How does a nanobody grip a surface where oily side chains sit among lysines, arginines and acids? It has to cover the nonpolar atoms without stranding a charge or a backbone carbonyl away from water. That is the problem posed by our target, a winged helix-turn-helix transcriptional regulator from Bacteroidota. All the structures and binding effects here are inferred by computation, and none is observed.

The target: MSNVKFVEPVNDPVKAKNDPVNDQVNDSVKSKILQHLKQNPKANYRELADKTGFSTATIKRHIQELKKMRIIERIGSDKTGYWKIVD

The starting nanobody: EVQLVESGGGLVQPGGSLRLSCAASGRTFSNQSVGWFRQAPGKGRELVASITRNGGRTYYPDSVEGRFTISRDNAKRMVYLQMNSLRAEDTAVYYCAAPAVSPSGTLRFYWGQGTQVTVSS

Structure prediction before any mutation:
Amino acid sequence: MSNVKFVEPVNDPVKAKNDPVNDQVNDSVKSKILQHLKQNPKANYRELADKTGFSTATIKRHIQELKKMRIIERIGSDKTGYWKIVD
Amino acid sequence: EVQLVESGGGLVQPGGSLRLSCAASGRTFSNQSVGWFRQAPGKGRELVASITRNGGRTYYPDSVEGRFTISRDNAKRMVYLQMNSLRAEDTAVYYCAAPAVSPSGTLRFYWGQGTQVTVSS
Repeated sequence: MSNVKFVEPVNDPVKAKNDPVNDQVNDSVKSKILQHLKQNPKANYRELADKTGFSTATIKRHIQELKKMRIIERIGSDKTGYWKIVD
Repeated sequence: EVQLVESGGGLVQPGGSLRLSCAASGRTFSNQSVGWFRQAPGKGRELVASITRNGGRTYYPDSVEGRFTISRDNAKRMVYLQMNSLRAEDTAVYYCAAPAVSPSGTLRFYWGQGTQVTVSS
């Protein structure tokens, strides 16, 4: 286990795959995580799991993918820090 | 609203080098992190480099660390991937991608069309 995997690319093409669920919501898990982090940047994995309905393992995996893509970063320590959405 | 176009792929011998380019058009390119991904036949896409919007932080998986270098020139709206010491397992289609997070927190990726890199003896 361990590989960073992303859903199918979305390259905003004109009407090519406007609405297959895969293309439109290809990171709905990450979107839900980001939405909660905007409200609570100090949320831990369990809080995120509770709020999103995903397992803590799923939350952890997607957080690591978001970090590796530099979409979020950890500010401060693992215990007392917070997640910043880098936009 | 961001369009990405990769270039610089080609055929190269093991141990060789290639420099990939990703040209961006559209709004606010400098406000986005960028990643390079690759996809070998029959496999999923894997991230091989990423860089923050200001270039201050990068990421590489162990498989390419020390061999690949991502950089960006925001004035030219370009992102580059310097690939050195290429190996057969680096053979793949390489894509650049930029994430966008809406004010509501919705994440969308913008992808280029890809450029083929083939490493063969």

Numbering is sequential along each chain, with no antibody scheme. Each round mutates the parent, the best binder so far.

## Round 1: S50R+Y110H

Binder S50, in CDR2, hydrogen-bonds to the backbone of target K68 and touches M69. Y110, in CDR3, has no steady partner. The predicted verdict is much worse binding. The pose shifts, with R50 bonding to the target's M69 backbone and H110 meeting D23. Arginine may be too long for the serine's niche.

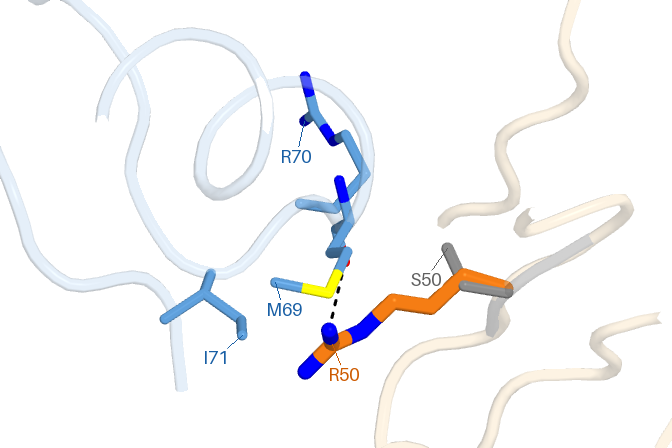
S50R by target M69, R70 and I71, with the old binder overlaid on the new pose, the old side chain gray, the new orange and the target blue. Only one of the repeated predictions is pictured each time, with dashes for its possible hydrogen bonds; only those that persist from model to model count as bonds in the text.

## Round 2: Y59L+F109E

In CDR2, Y59 rests against target K68, while CDR3's F109 covers target F6, M69 and I71. With these mutations, the modelled interaction is badly undermined. No reliable pose emerges, but burying a carboxylate in that nonpolar patch would plausibly be costly.

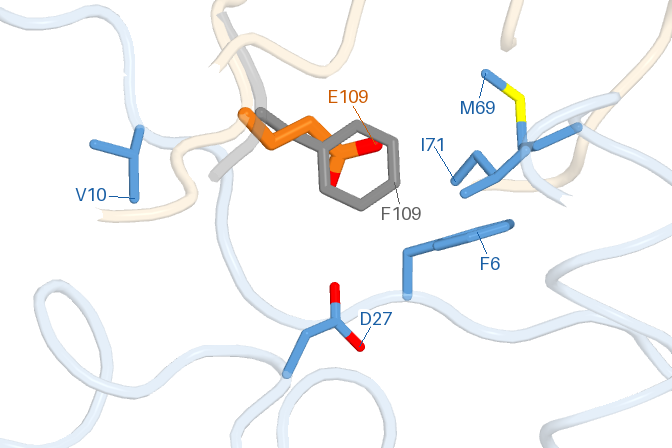
F109E overlaid on the parent's pose, near target F6, M69 and I71.

## Round 3: P99R+Y110S

CDR3's P99 lies against target M69 and I71, and Y110 has no regular contact. We flag this pair as probably far looser than the parent. R99 reaches the target backbone at R70 and V86, but the pose moves and binder S33 loses its hydrogen bond. Bulk at 99 may displace the binder.

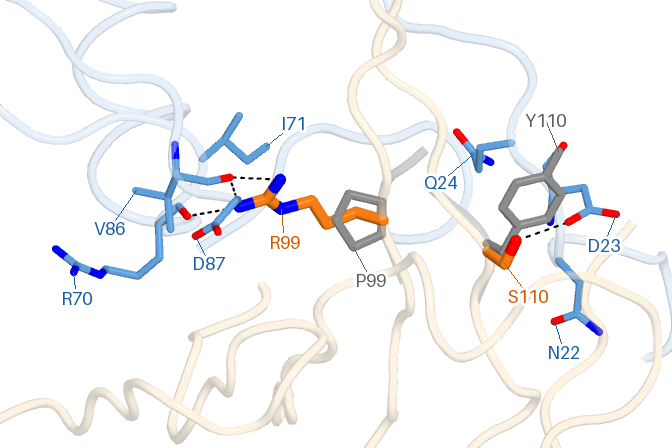
P99R+Y110S near target D23, R70 and V86, with the old binder overlaid on the new pose.

## Round 4: S33D+Y59L

S33, in CDR1, bonds to the target's M69 backbone and touches R70; Y59 leans on target K68. Predicted binding comes out far worse, and the binder cannot be placed with confidence. Aspartate cannot donate a hydrogen bond to a carbonyl as serine can, though losing the ring at 59 may also matter.

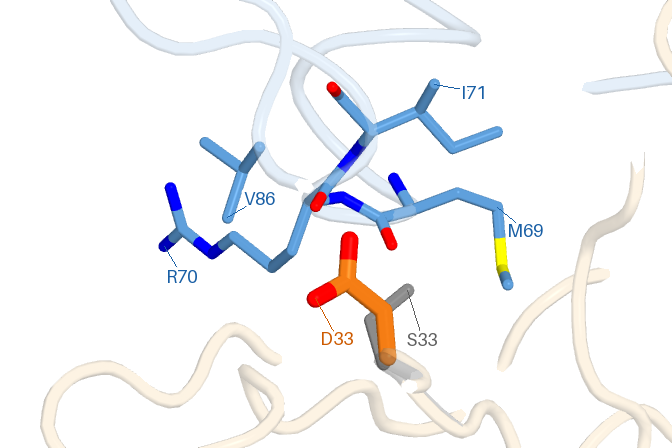
S33D overlaid on the parent's pose, beside target M69 and R70.

## Round 5: P99V+P103S

Both prolines are in CDR3, where P99 contacts target M69 and I71 and P103 only grazes target K38. The changes weaken the computed interaction. The replacements keep those contacts, yet binder S33 loses its hydrogen bond and F109 leaves target I71. Branched valine may crowd its neighbors, or the loop may lose rigidity.

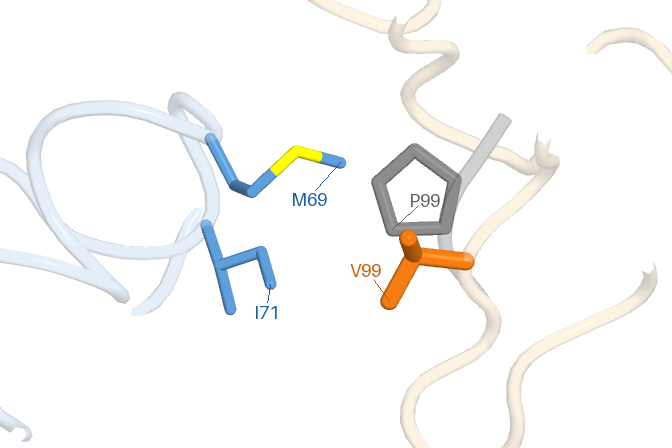
P99V against target M69 and I71.

## Round 6: G105L+Y110T

G105, in CDR3, hovers near target S31, L34, Q35 and K38, and Y110 still lacks a partner. This variant is probably tighter, and becomes the parent. L105 settles against target L34, Q35, K38 and I85, the binder backbone at 104 and 105 bonds to Q35, and T110 meets target N22. Leucine plausibly fills a nonpolar hollow that glycine leaves empty.

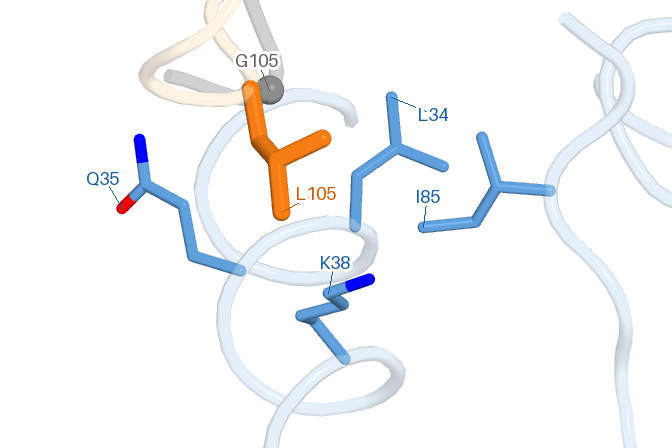
G105L among target L34, Q35, K38 and I85.

## Round 7: S50T+L105G

S50 holds the backbone of target K68, and L105 occupies the hollow by target L34 and I85. The verdict is a predicted drop in binding. T50 keeps the hydrogen bond, whereas G105 gives up the leucine's packing. That supports a role for leucine, although the change at 50 prevents a clean test.

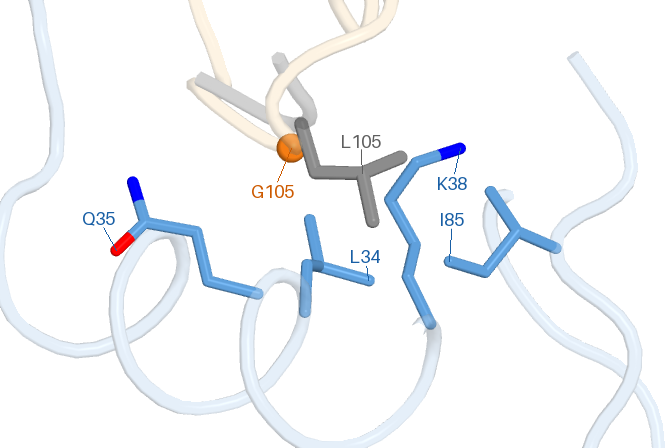
L105G beside target L34, Q35, K38 and I85.

## Round 8: S33N+L107I

S33 bonds to the target's M69 backbone. CDR3's L107 touches target K30 and I71, with its backbone bonded to D27 and S31. The modelled interaction is reinforced, so both mutations are carried forward. N33 bonds to the backbone of both target M69 and R70, while I107 keeps the leucine's bonds and adds packing with target S31 and L34. An amide's reach and a better-fitting branch could each contribute.

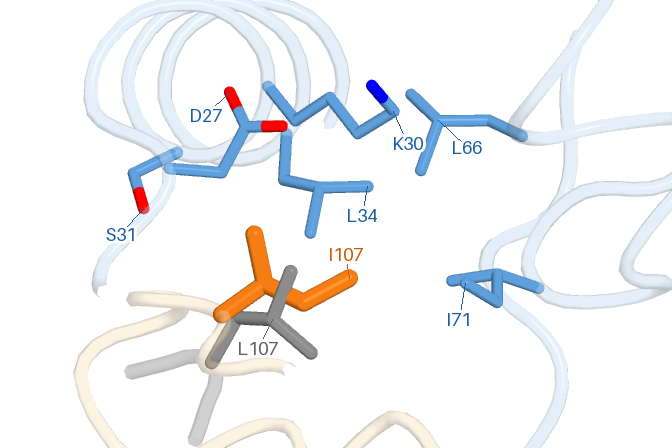
L107I among target K30, S31, L34 and I71.

## Round 9: N33D+S104A

N33 engages the target backbone at M69 and R70, and CDR3's S104 bonds to target Q35 through its own backbone. Expect a far looser complex than the parent. A104 retains its bond, but D33 hardly reaches the target. Since aspartate resembles asparagine in shape, the likely problem is a negative charge facing carbonyls that need a donor.

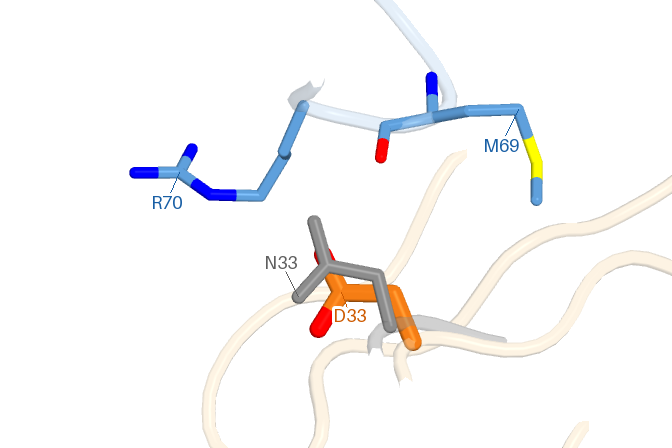
N33D next to target M69 and R70.

## Round 10: A97K+R108K

In CDR3, A97 just brushes target M69, while R108 lies along target Q24, V25 and N26, hydrogen-bonding to Q24 and N26. Binding is predicted to worsen sharply. K108 loses those bonds, and K97 gains no real contact. Lysine probably cannot reproduce the spread of donors on arginine, and the new charge at 97 may add a penalty.

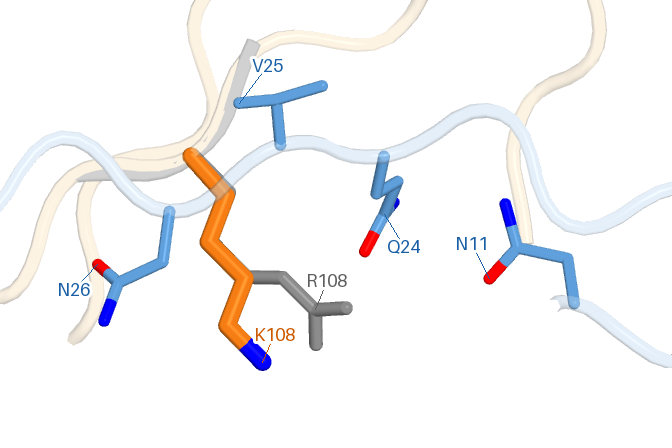
R108K along target Q24, V25 and N26.

## Round 11: P99Q+T106M

P99 sits against target M69 and I71, and CDR3's T106 against target S31. Together, the mutations severely undermine the computed interaction. Both replacements keep their partners, but binder V101, L105 and I107 each lose some packing. The longer side chains may push the loop out of place.

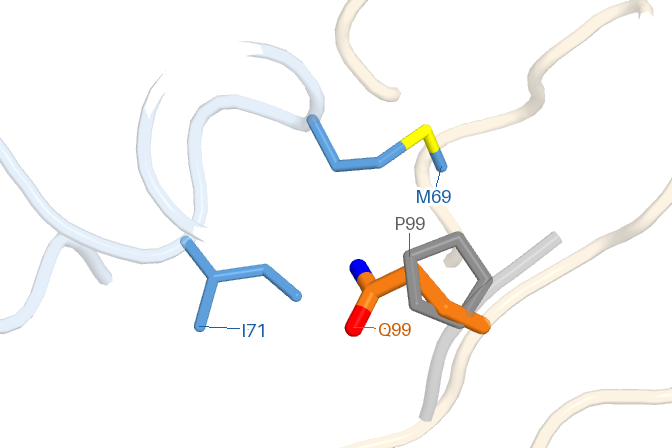
P99Q against target M69 and I71.

## Round 12: G35I+Y59F

CDR1's G35 scarcely reaches target M69, and Y59 rests on target K68. The variant is probably indistinguishable from the parent, which stays. F59 keeps its contact, suggesting that the hydroxyl is dispensable. I35 meets target M69, but the pose shifts and binder N33, F37 and S50 lose contacts with that residue, so gains and losses may cancel.

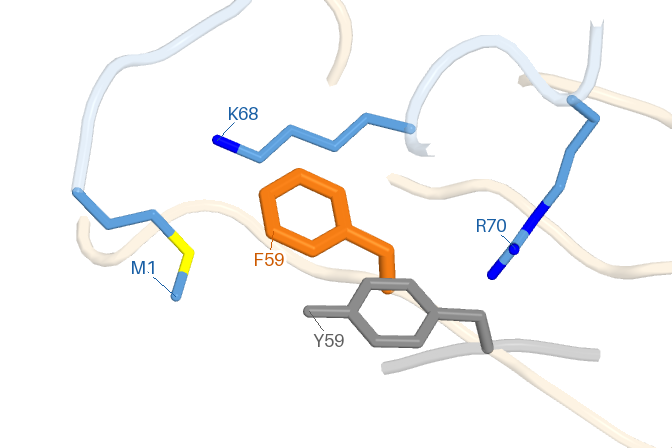
Y59F near target K68 and R70.

## Round 13: P99A+T106D

Again we start from P99 on target M69 and I71, and T106 on target S31. The predicted verdict is improved binding, and this becomes the parent. A99 makes little contact, while D106 hydrogen-bonds to target Q35. In a shifted pose, binder R45 forms a salt bridge with target D23, and binder N33 reaches target I71. The small alanine may allow this reseating, but we cannot separate its effect from the aspartate's.

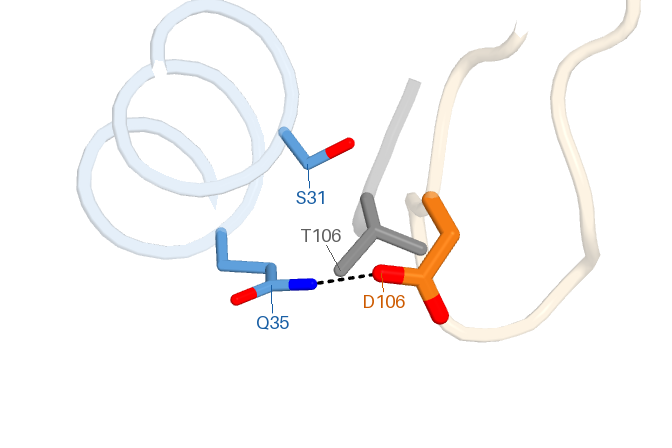
T106D by target S31 and Q35, with the old binder overlaid on the new pose.

## Round 14: S104G+D106L

Both positions bond to target Q35, S104 through its backbone. With this pair, the modelled interaction weakens. G104 keeps its bond, but L106 makes only glancing contact, and binder R45 loses its salt bridge as the pose moves. Leucine's inability to bond to the glutamine may be responsible, as may glycine's flexibility.

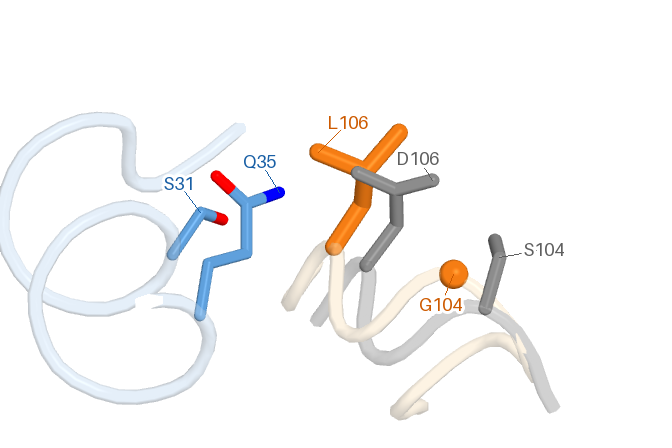
S104G+D106L near target S31 and Q35, with the old binder overlaid on the new pose.

## Round 15: D106N+F109L

D106 bonds to target Q35. F109 now lies against target K30 and M69, with its backbone bonded to D27. We flag the variant as probably much looser than the parent. N106 still bonds to Q35, but the pose shifts and L109 has only a backbone bond to target V25. The missing aromatic ring is the likelier cause, though the lost charge could matter too.

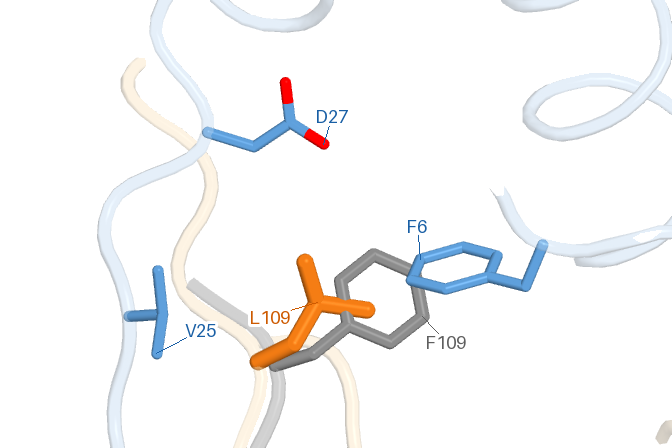
F109L near target F6, V25 and D27, with the old binder overlaid on the new pose.

## Round 16: T58Y+I107Y

CDR2's T58 bonds to target R70 through its backbone, and I107 nestles among target K30, S31, L34 and I71. The prediction is worse binding. Y58 keeps its bond and Y107 reaches target L66, but the pose shifts, parting binder F37 from target E65 and binder R45 from target D23. The ring at 107 may be too large to fit without moving the framework.

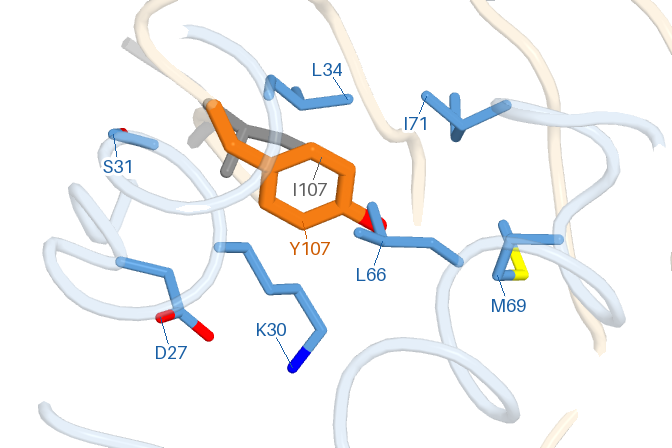
I107Y among target K30, L34, L66 and I71, with the old binder overlaid on the new pose.

## Round 17: S50R+D106G

S50 bonds to the target's K68 backbone, and D106 to target Q35. These changes leave the computed interaction greatly weakened, with no dependable pose to inspect. Arginine at 50 again accompanies a large loss, consistent with crowding, although glycine also removes the side chain at 106.

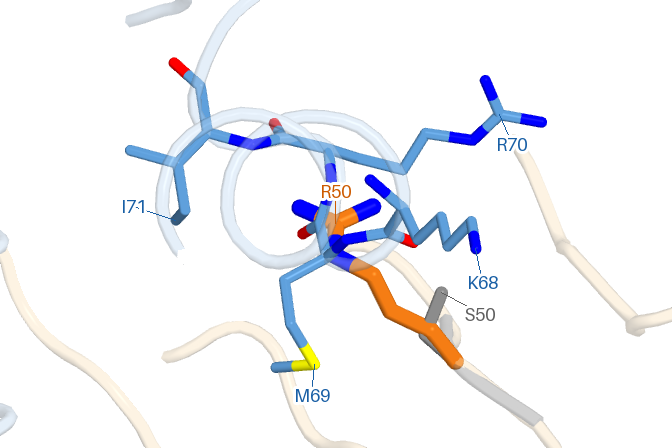
S50R overlaid on the parent's pose, near target K68, M69 and R70.

## What this target wants

The best design comes from round 13 and carries S33N+P99A+G105L+T106D+L107I+Y110T. It is predicted to bind far better than the start, with a confidently modelled interface.

Its sequence: EVQLVESGGGLVQPGGSLRLSCAASGRTFSNQNVGWFRQAPGKGRELVASITRNGGRTYYPDSVEGRFTISRDNAKRMVYLQMNSLRAEDTAVYYCAAAAVSPSLDIRFTWGQGTQVTVSS

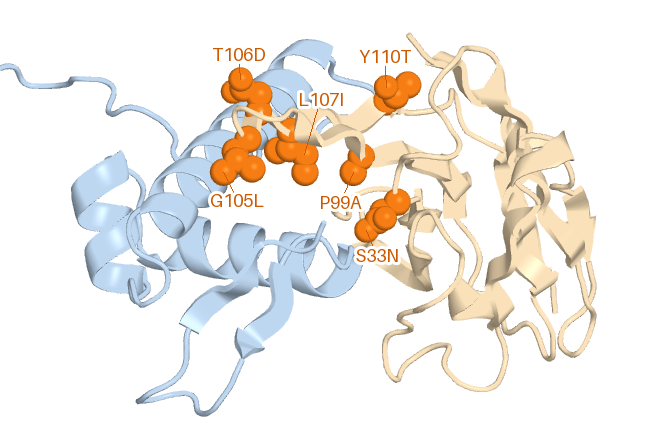
The final complex, with the target pale blue, the binder pale orange and the mutated side chains as orange spheres.

Because the mutations come in pairs, each individual preference is an inference. The predictions favor a nonpolar CDR3 core: leucine at 105 against target L34 and I85, isoleucine at 107 against target L34 and I71, and phenylalanine at 109 against target K30 and M69. Framework F37 and L47 help cover that methionine.

Around this core, they favor compact, neutral donors for the target backbone from K68 to R70, namely asparagine at binder 33 and serine at 50. They also favor a small residue at 99, aspartate at 106 facing target Q35, an aromatic ring at 59, and keeping the arginines at 45 and 108.

The predictions argue against aspartate at 33, arginine at 50, valine or longer side chains at 99, tyrosine at 107, and giving up the ring at 109. Added bulk looks most useful where there is a hollow to fill and the neighboring hydrogen bonds can stay in place.